# Swapping side chains on a minibinder for DNA topoisomerase III

The target is DNA topoisomerase III from Cytophagales, possibly a single domain of it.

Target sequence: MAVEKTEKAPAADMVLTCPRCKQGQMLKGKTAFGCSRYREGCQFLVPFTIAGKTLTDKNIAQLLQKGKTTKLKGFVSHKTGNKFEAALTINPEGKVVIQFD

Starting minibinder: GEDDDDDDDEVNRIVARLMKFDDIEDVLMQLEFLVDVAKETGDKKLIRKVIRKVMKKKFPDKEKEFKKLLKILDS

Predicted complex (target, then binder):
């Protein structure tokens, strides 16, 4: 007899579809989210640390769901060492980039 | 038979896509993710071949970084 397996689906509904290929799921690795369809050619990846700043899960979810974040503090220029503020966005190639105003 | 011909084609496609990145940092981020996934999915053989080919073809001077990934993959 089949034993019914329970549930899932907590309230958070955080099924994060890959925004680049729109067919894969975002998998959480140790240092980045990446697309489950990497063998099929999808290279979309969101690192947890960009320019010295460690992103929160909330930052990353906003980026994946809305295509951009609000302006974030704590980035560090590798050229000067100075801190700066910027939003993150996803460019047409599907790469996470720093948006300068 | 185990000639691995089809696997080598898949390896070469993944390698070719990785070699389009100019910065080694982008390549290493991709490979770190692939290592994490391969340890869970069992695709270690595929990803080991990818790491070795990218290292030898584009970044032979960065052997330490790639060998660290191989050690993690096989751990």
């Amino acid at each position: 007899m089949a034993v019914e397996k329970t549930e899932k689906a907590p309230a958070a509904d955080m099924v994060l579809t890959c925004p680049r290929c729109k067919q894969g799921q975002m998998l959480k690795g140790k240092t980045a989210f990446g697309c489950s369809r990497y063998r099929e050619g999808c290279q979309f990846l969101v690192p947890f640390t960009i320019a010295g700043k460690t992103l929160t899960d909330k930052n990353i979810a906003q980026l994946l769901q809305k295509g951009k974040t609000t302006k974030l503090k704590g980035f560090v220029s590798h050229k000067t060492g100075n801190k700066f503020e910027a939003a993150l966005t996803i460019n047409p190639e599907g790469k996470v980039v720093i948006q300068f105003d | 038979g185990e000639d691995d011909d089809d696997d080598d084609d898949e390896v070469n496609r993944i390698v070719a896509r990785l070699m389009k990145f100019d910065d080694i940092e982008d390549v290493l981020m991709q490979l770190e993710f692939l290592v994490d996934v391969a340890k869970e999915t069992g695709d270690k053989k595929l990803i080991r071949k990818v790491i070795r080919k990218v290292m030898k073809k584009k970044f032979p001077d960065k052997e330490k970084e790639f060998k660290k990934l191989l050690k993690i993959l096989d751990s």

All structures and outcomes here are computed rather than measured, with each effect judged by comparing modelled interfaces.

## F33Y/L46W

Q: What happens when the binder's F33, in helix 2, and L46, in helix 3, both grow?

A: Computed binding goes down, and the starting design remains the incumbent, the best so far. Originally, binder F33 rests against target L27, F33, G34 and L45, while L46 leans on target R39. The variant has no reliable modelled pose, so its contacts cannot say which swap is responsible.

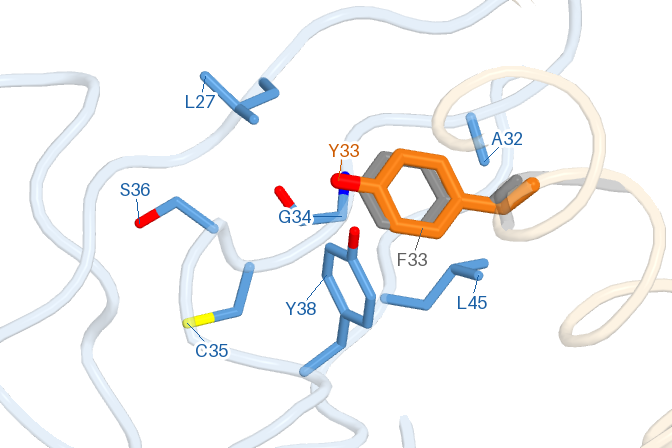
F33Y near target L27, G34, Y38 and L45, with the old side chain gray, the new one orange and target residues blue. The close-ups each come from a single predicted structure, whose polar contacts are dashed; only those that persist from model to model count as bonds in the text.

## Q30H

Q: How does histidine fare in place of glutamine at position 30, in helix 2?

A: It comes out ahead in the prediction, and Q30H joins the incumbent. Both side chains hydrogen-bond to the backbone of target Q43 and touch target L45, though only glutamine also packs against Q43. The contacts do not explain the gain, but a stiffer ring may hold that bond more steadily.

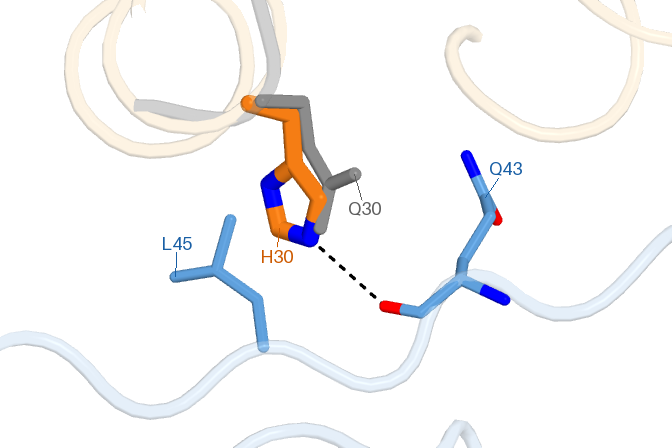
Q30H beside target Q43 and L45.

## R17M

Q: What does methionine do in place of the arginine at 17, in helix 1?

A: The predicted effect is negative. R17 lies against target G41 and Q43 and hydrogen-bonds to the backbone of target Y38. Methionine keeps the packing, but its side chain has no donor for that bond. New contacts from binder R13 and I14 apparently fail to compensate.

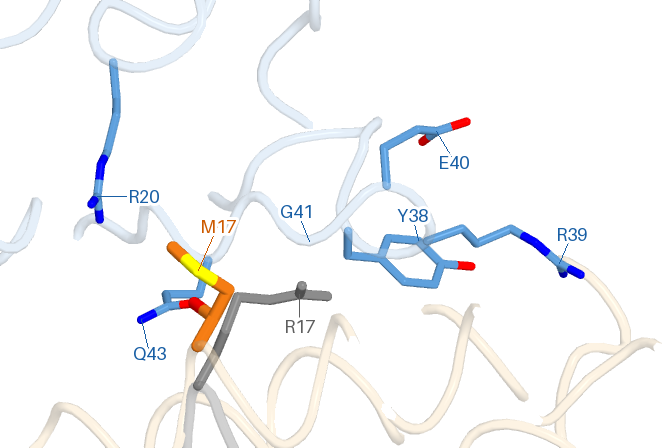
R17M with target Y38, G41 and Q43.

## T41R

Q: And if the short threonine at 41, in helix 2, becomes arginine?

A: The variant is more likely to bind, by the model, and T41R is carried forward. Threonine only grazes target Y38. Arginine packs against target L27 and Y38, and hydrogen-bonds to both Y38 and the backbone of target S36. Its long stem and polar tip plausibly suit a surface that threonine could hardly reach.

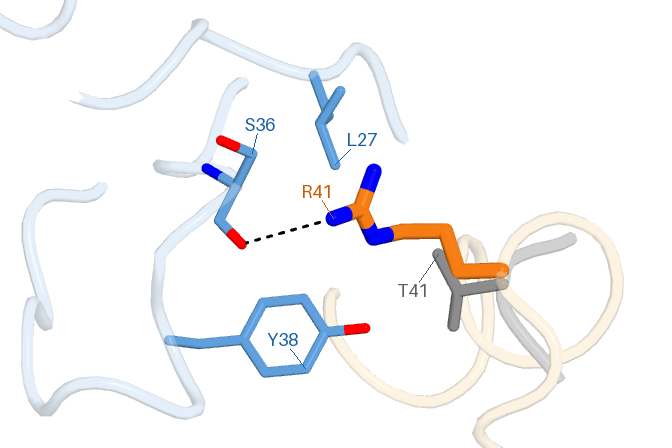
T41R among target L27, S36 and Y38.

## R17Y/V37F

Q: What comes of placing aromatic rings at 17, in helix 1, and 37, in helix 2?

A: The pair falls behind in the prediction. Y17 still touches target Q43, but loses arginine's contact with target G41 and a backbone hydrogen bond to Q43. V37 sat against target L27 and Y38, whereas F37 leaves Y38 and meets L27, K28 and G29. Either change could account for the decline.

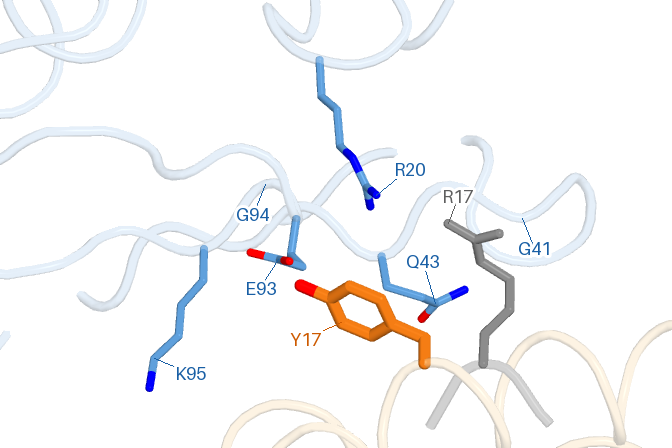
R17Y near target G41, Q43 and K95.

## G1S/D43E

Q: How does the model respond to serine at the binder's first position and glutamate at 43, in helix 3?

A: Computed binding goes up, and both swaps enter the incumbent. Position 1 has no lasting target contact either way. E43, like D43, hydrogen-bonds to target Y38 and forms a salt bridge with target R39, while binder R41 stops packing on Y38. The longer acid might reach its partners more comfortably, but the contacts show no clear gain and neither swap is tested alone.

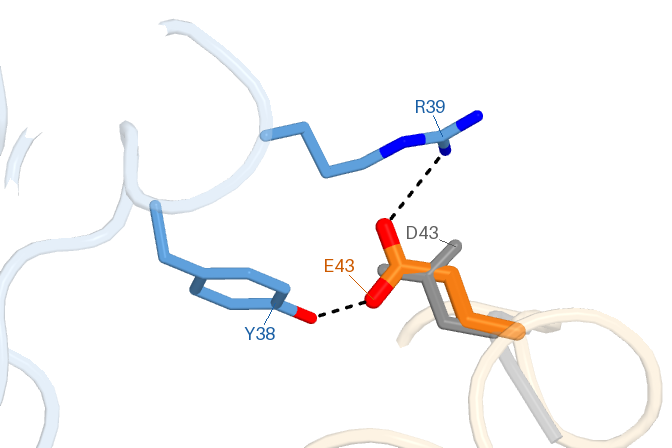
D43E facing target Y38 and R39.

## E10Q

Q: What if E10, in helix 1, trades its acid for an amide?

A: The predicted effect is strongly negative. Glutamate forms a salt bridge with target R39. Glutamine is nearly the same shape and still hydrogen-bonds to R39 and packs against it, but carries no charge. Binder R17 and F33 also lose contacts with target Y38. The likely lesson is that a neutral hydrogen bond cannot replace the charge pairing here.

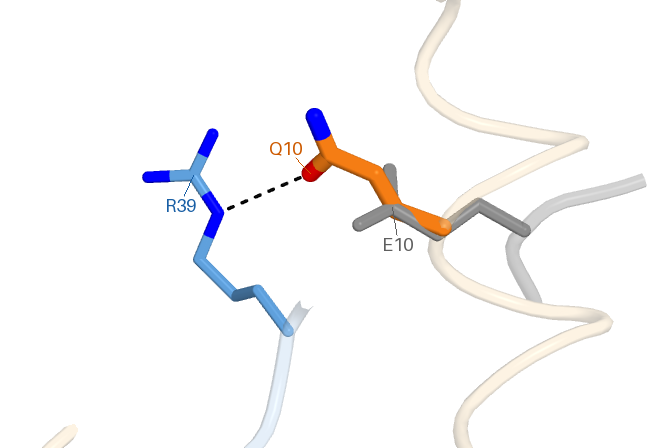
E10Q next to target R39.

## R17M

Q: How does methionine at 17 fare now that the incumbent also carries G1S, T41R and D43E?

A: Computed binding drops steeply. M17 lies along target G41, C42 and Q43, again without arginine's hydrogen bond to the Y38 backbone. In helix 2, binder E32, F33 and D36 lose packing against target T31, Y38 and G29, respectively. Those distant losses suggest that arginine helps seat the whole binder.

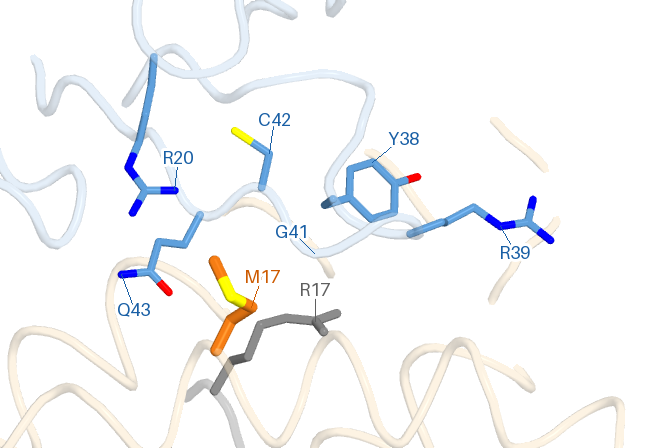
R17M with target Y38, G41, C42 and Q43.

## E10D

Q: What does a shorter acid do at position 10?

A: Computed binding is about unchanged, so the incumbent keeps E10. Aspartate retains the salt bridge to target R39, and binder D7 forms one too. Binder R13 gains contacts, while R17 and R41 lose their hydrogen bonds to the target backbone, so neither bond looks indispensable. Set beside E10Q, this suggests that charge matters more than length.

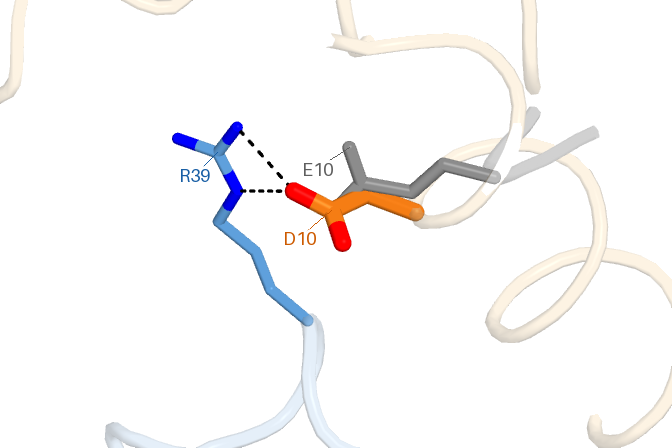
E10D next to target R39.

## D7S/E10D

Q: What happens when E10D comes with serine at 7, also in helix 1?

A: The prediction is roughly a tie, and the incumbent stays. D7 has no steady target contact in the incumbent, and S7 merely brushes target R39. D10 keeps its salt bridge to R39, so the extra bridge from D7 in the previous variant appears dispensable.

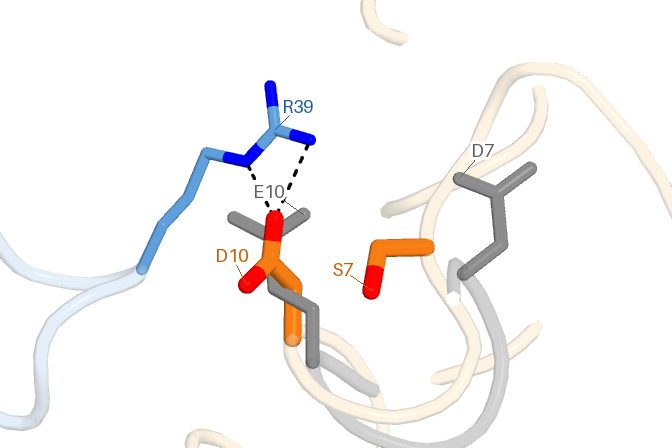
D7S/E10D near target R39, with the old binder overlaid on the new pose.

## E32K

Q: What follows from reversing the charge at 32, in helix 2?

A: The predicted effect is about neutral, and the swap is not kept. Lysine rests against target T31 just as glutamate does. This contact probably uses the side chain's hydrocarbon stem, which both residues offer whatever their charge.

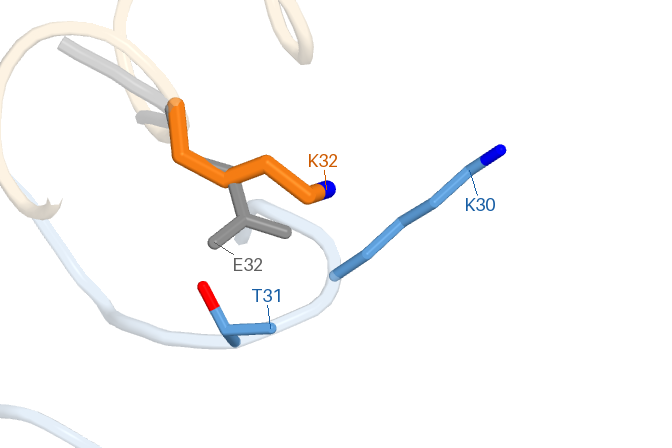
E32K beside target K30 and T31.

## R17M/F21M

Q: How do methionines fare at both 17 and 21, the latter in the loop after helix 1?

A: This variant is less likely to bind, by the model. Position 21 only skims target Q43 before and after. M17 again packs on target G41, C42 and Q43 without bonding to the Y38 backbone, and helix 2 sheds some packing. The result fits R17M alone, though the drop is smaller than on this incumbent without F21M, for no evident reason.

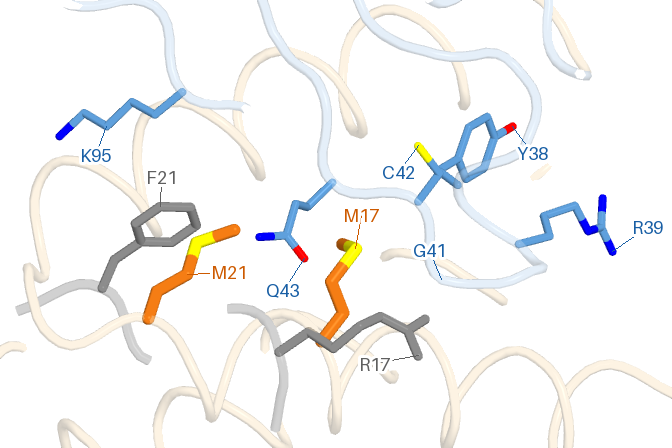
R17M/F21M near target Y38, G41, C42 and Q43.

## F33M

Q: What if the binder's F33 exchanges its ring for a flexible chain?

A: The variant comes out far behind in the prediction. Methionine still meets target L27, F33, G34 and L45, and adds G29, but loses Y38. Binder R41 also gives up its packing on L27 and its hydrogen bonds to target S36 and Y38. Hydrophobicity alone seems insufficient, and the phenyl ring's particular shape may matter.

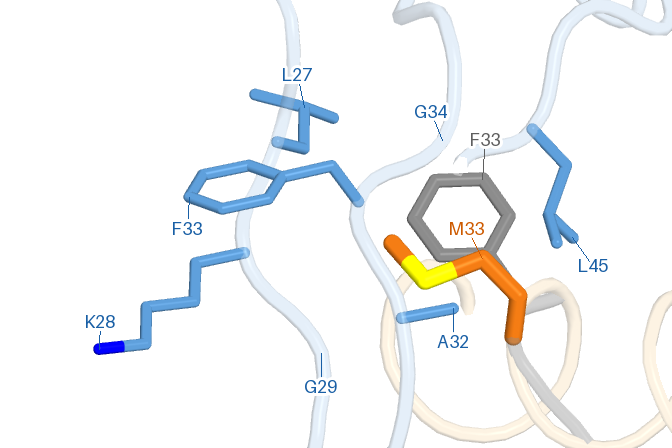
F33M among target L27, G29, F33, G34 and L45.

## V37A

Q: What does trimming valine to alanine do at 37?

A: Computed binding hardly moves, and V37 stays. Alanine loses valine's contact with target L27 but still touches target Y38, while binder E10 and E43 gain packing on target R39. The position apparently tolerates a smaller side chain.

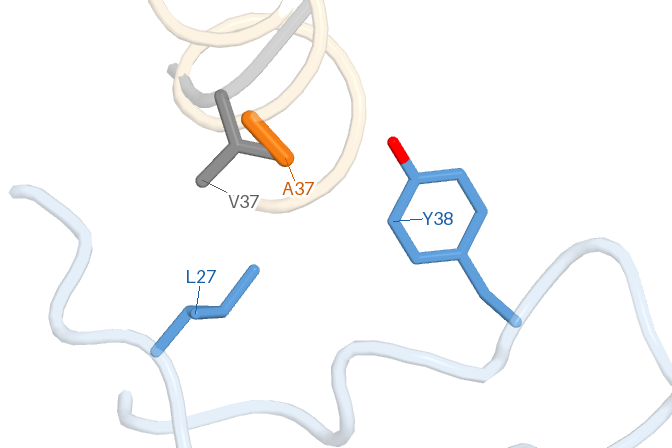
V37A beside target L27 and Y38.

## L46Q

Q: How does a polar glutamine compare with leucine at 46?

A: By the model, it makes binding less likely. Leucine packs against target R39, whereas glutamine hydrogen-bonds to it. Elsewhere, binder F33 loses target Y38, V37 loses target L27, and binder K39 comes close to the like-charged target K30. With E10 and E43 already pairing with R39, a modestly sized nonpolar neighbour may serve it better than another polar partner.

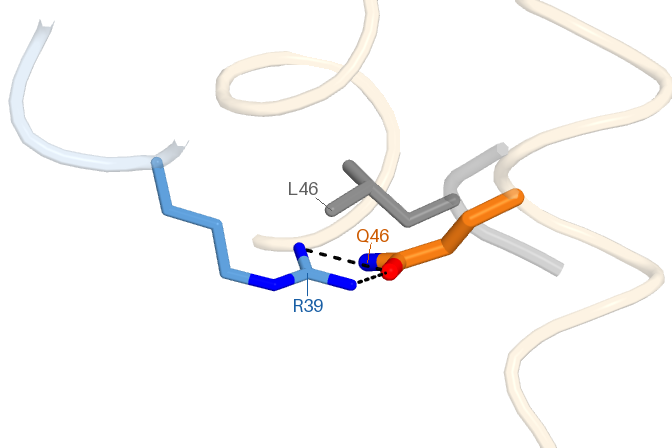
L46Q next to target R39.

## I47A

Q: What happens when I47, in helix 3, shrinks to alanine?

A: The predicted effect is negative. Isoleucine only just reaches target Y38, and alanine has no steady target contact. Binder R17 and R41 lose their hydrogen bonds to the target backbone, and R41 leaves target L27. So faint a direct contact hardly explains the result; I47 may instead brace the binder's helices.

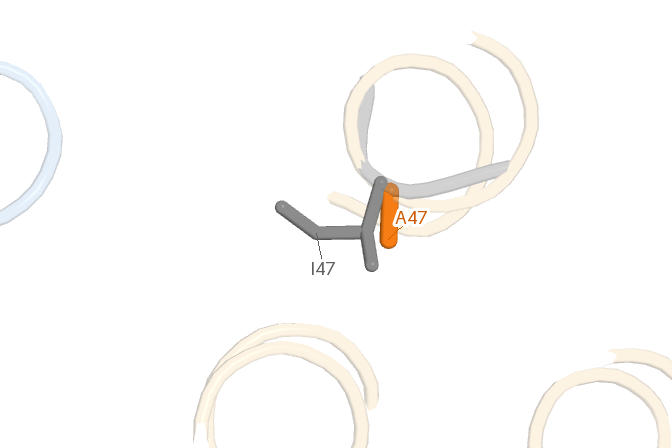
I47A, with the old binder overlaid on the new pose and no target residue near enough to draw.

## E32D/F33W

Q: What comes of a shorter acid at 32 and a larger ring at 33?

A: Computed binding falls sharply. D32 hydrogen-bonds to target T31, where E32 packed against it. W33 keeps all of phenylalanine's partners, adds target A32 and hydrogen-bonds to the backbone of target L27. However, binder R17 and R41 lose their bonds to the target backbone. The bigger ring may shift the binder, though its effect cannot be separated from that of E32D.

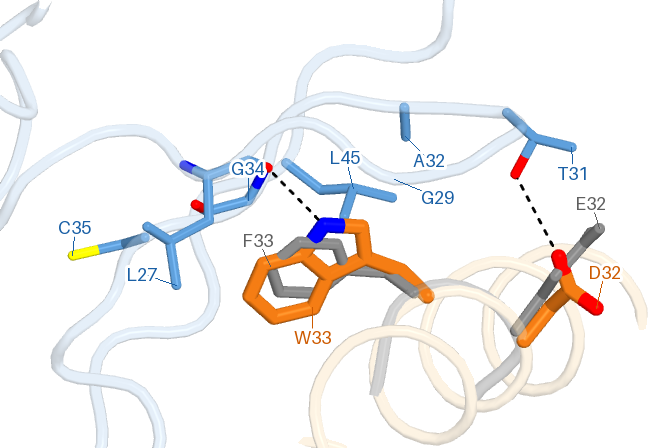
E32D/F33W near target L27, T31, A32, G34 and L45.

## F33W/A38G

Q: And if F33W is paired with glycine at 38, in helix 2?

A: The pair trails the incumbent in the prediction. W33 makes the same added contacts, and the same R17 and R41 bonds disappear. Binder position 38 has no steady target contact either way, though glycine tends to destabilize helices. Tryptophan is the common suspect in both variants, but is never tested alone.

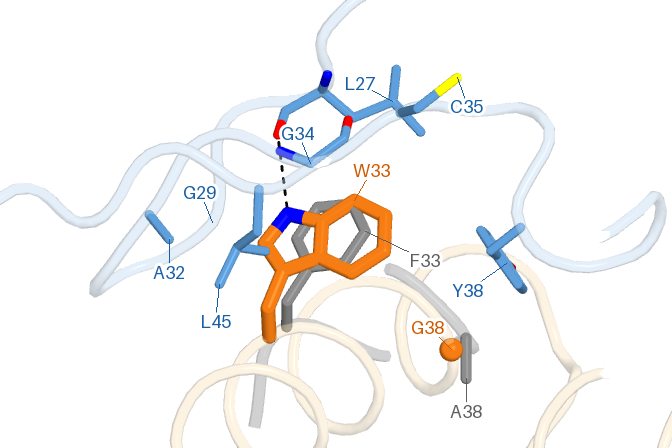
F33W/A38G near target L27, A32, G34, Y38 and L45.

## The best design and what the target wants

The best design carries G1S/Q30H/T41R/D43E, and its predicted interface is confident. It is far more likely to bind than the starting design, by the model.

Final sequence: SEDDDDDDDEVNRIVARLMKFDDIEDVLMHLEFLVDVAKERGEKKLIRKVIRKVMKKKFPDKEKEFKKLLKILDS

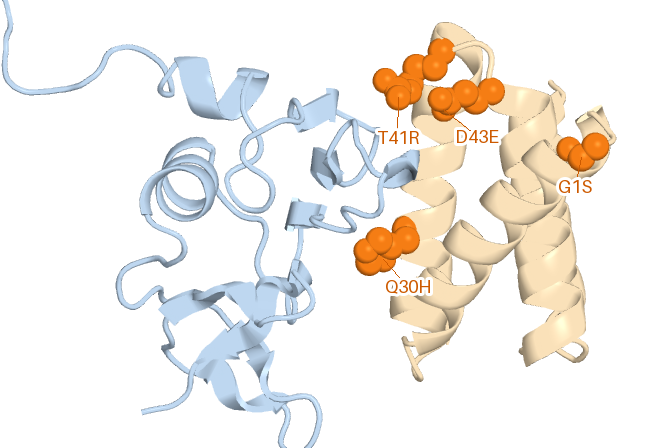
The final complex, with the target pale blue, the binder pale orange and side chains that differ from the start as orange spheres.

The predictions favor phenylalanine at binder position 33, seated against target L27, F33, G34, Y38 and L45. Along the same helix, they favor histidine at 30, bonding to the target's Q43 backbone, and arginine at 41, reaching target L27, S36 and Y38. Binder D26 pairs with target K95, and M29, L34 and D36 add further contacts, but these positions are untested.

Around target R39, the predictions favor acids at binder positions 10 and 43, with leucine at 46 and isoleucine at 47. Either acid serves at 10, while glutamate at 43 is supported only together with G1S. Arginine is preferred at 17, where it spans target Y38, G41 and Q43. There is some freedom at 32, which accepts lysine, and at 37, which accepts alanine.

The predictions argue against neutralizing position 10, replacing R17 or F33 with methionine, making 46 polar or trimming 47. Larger rings at 33 also fare poorly, although they appear only alongside other swaps. Extra contacts at one position are no guarantee of better predicted binding when the rest of the interface loosens.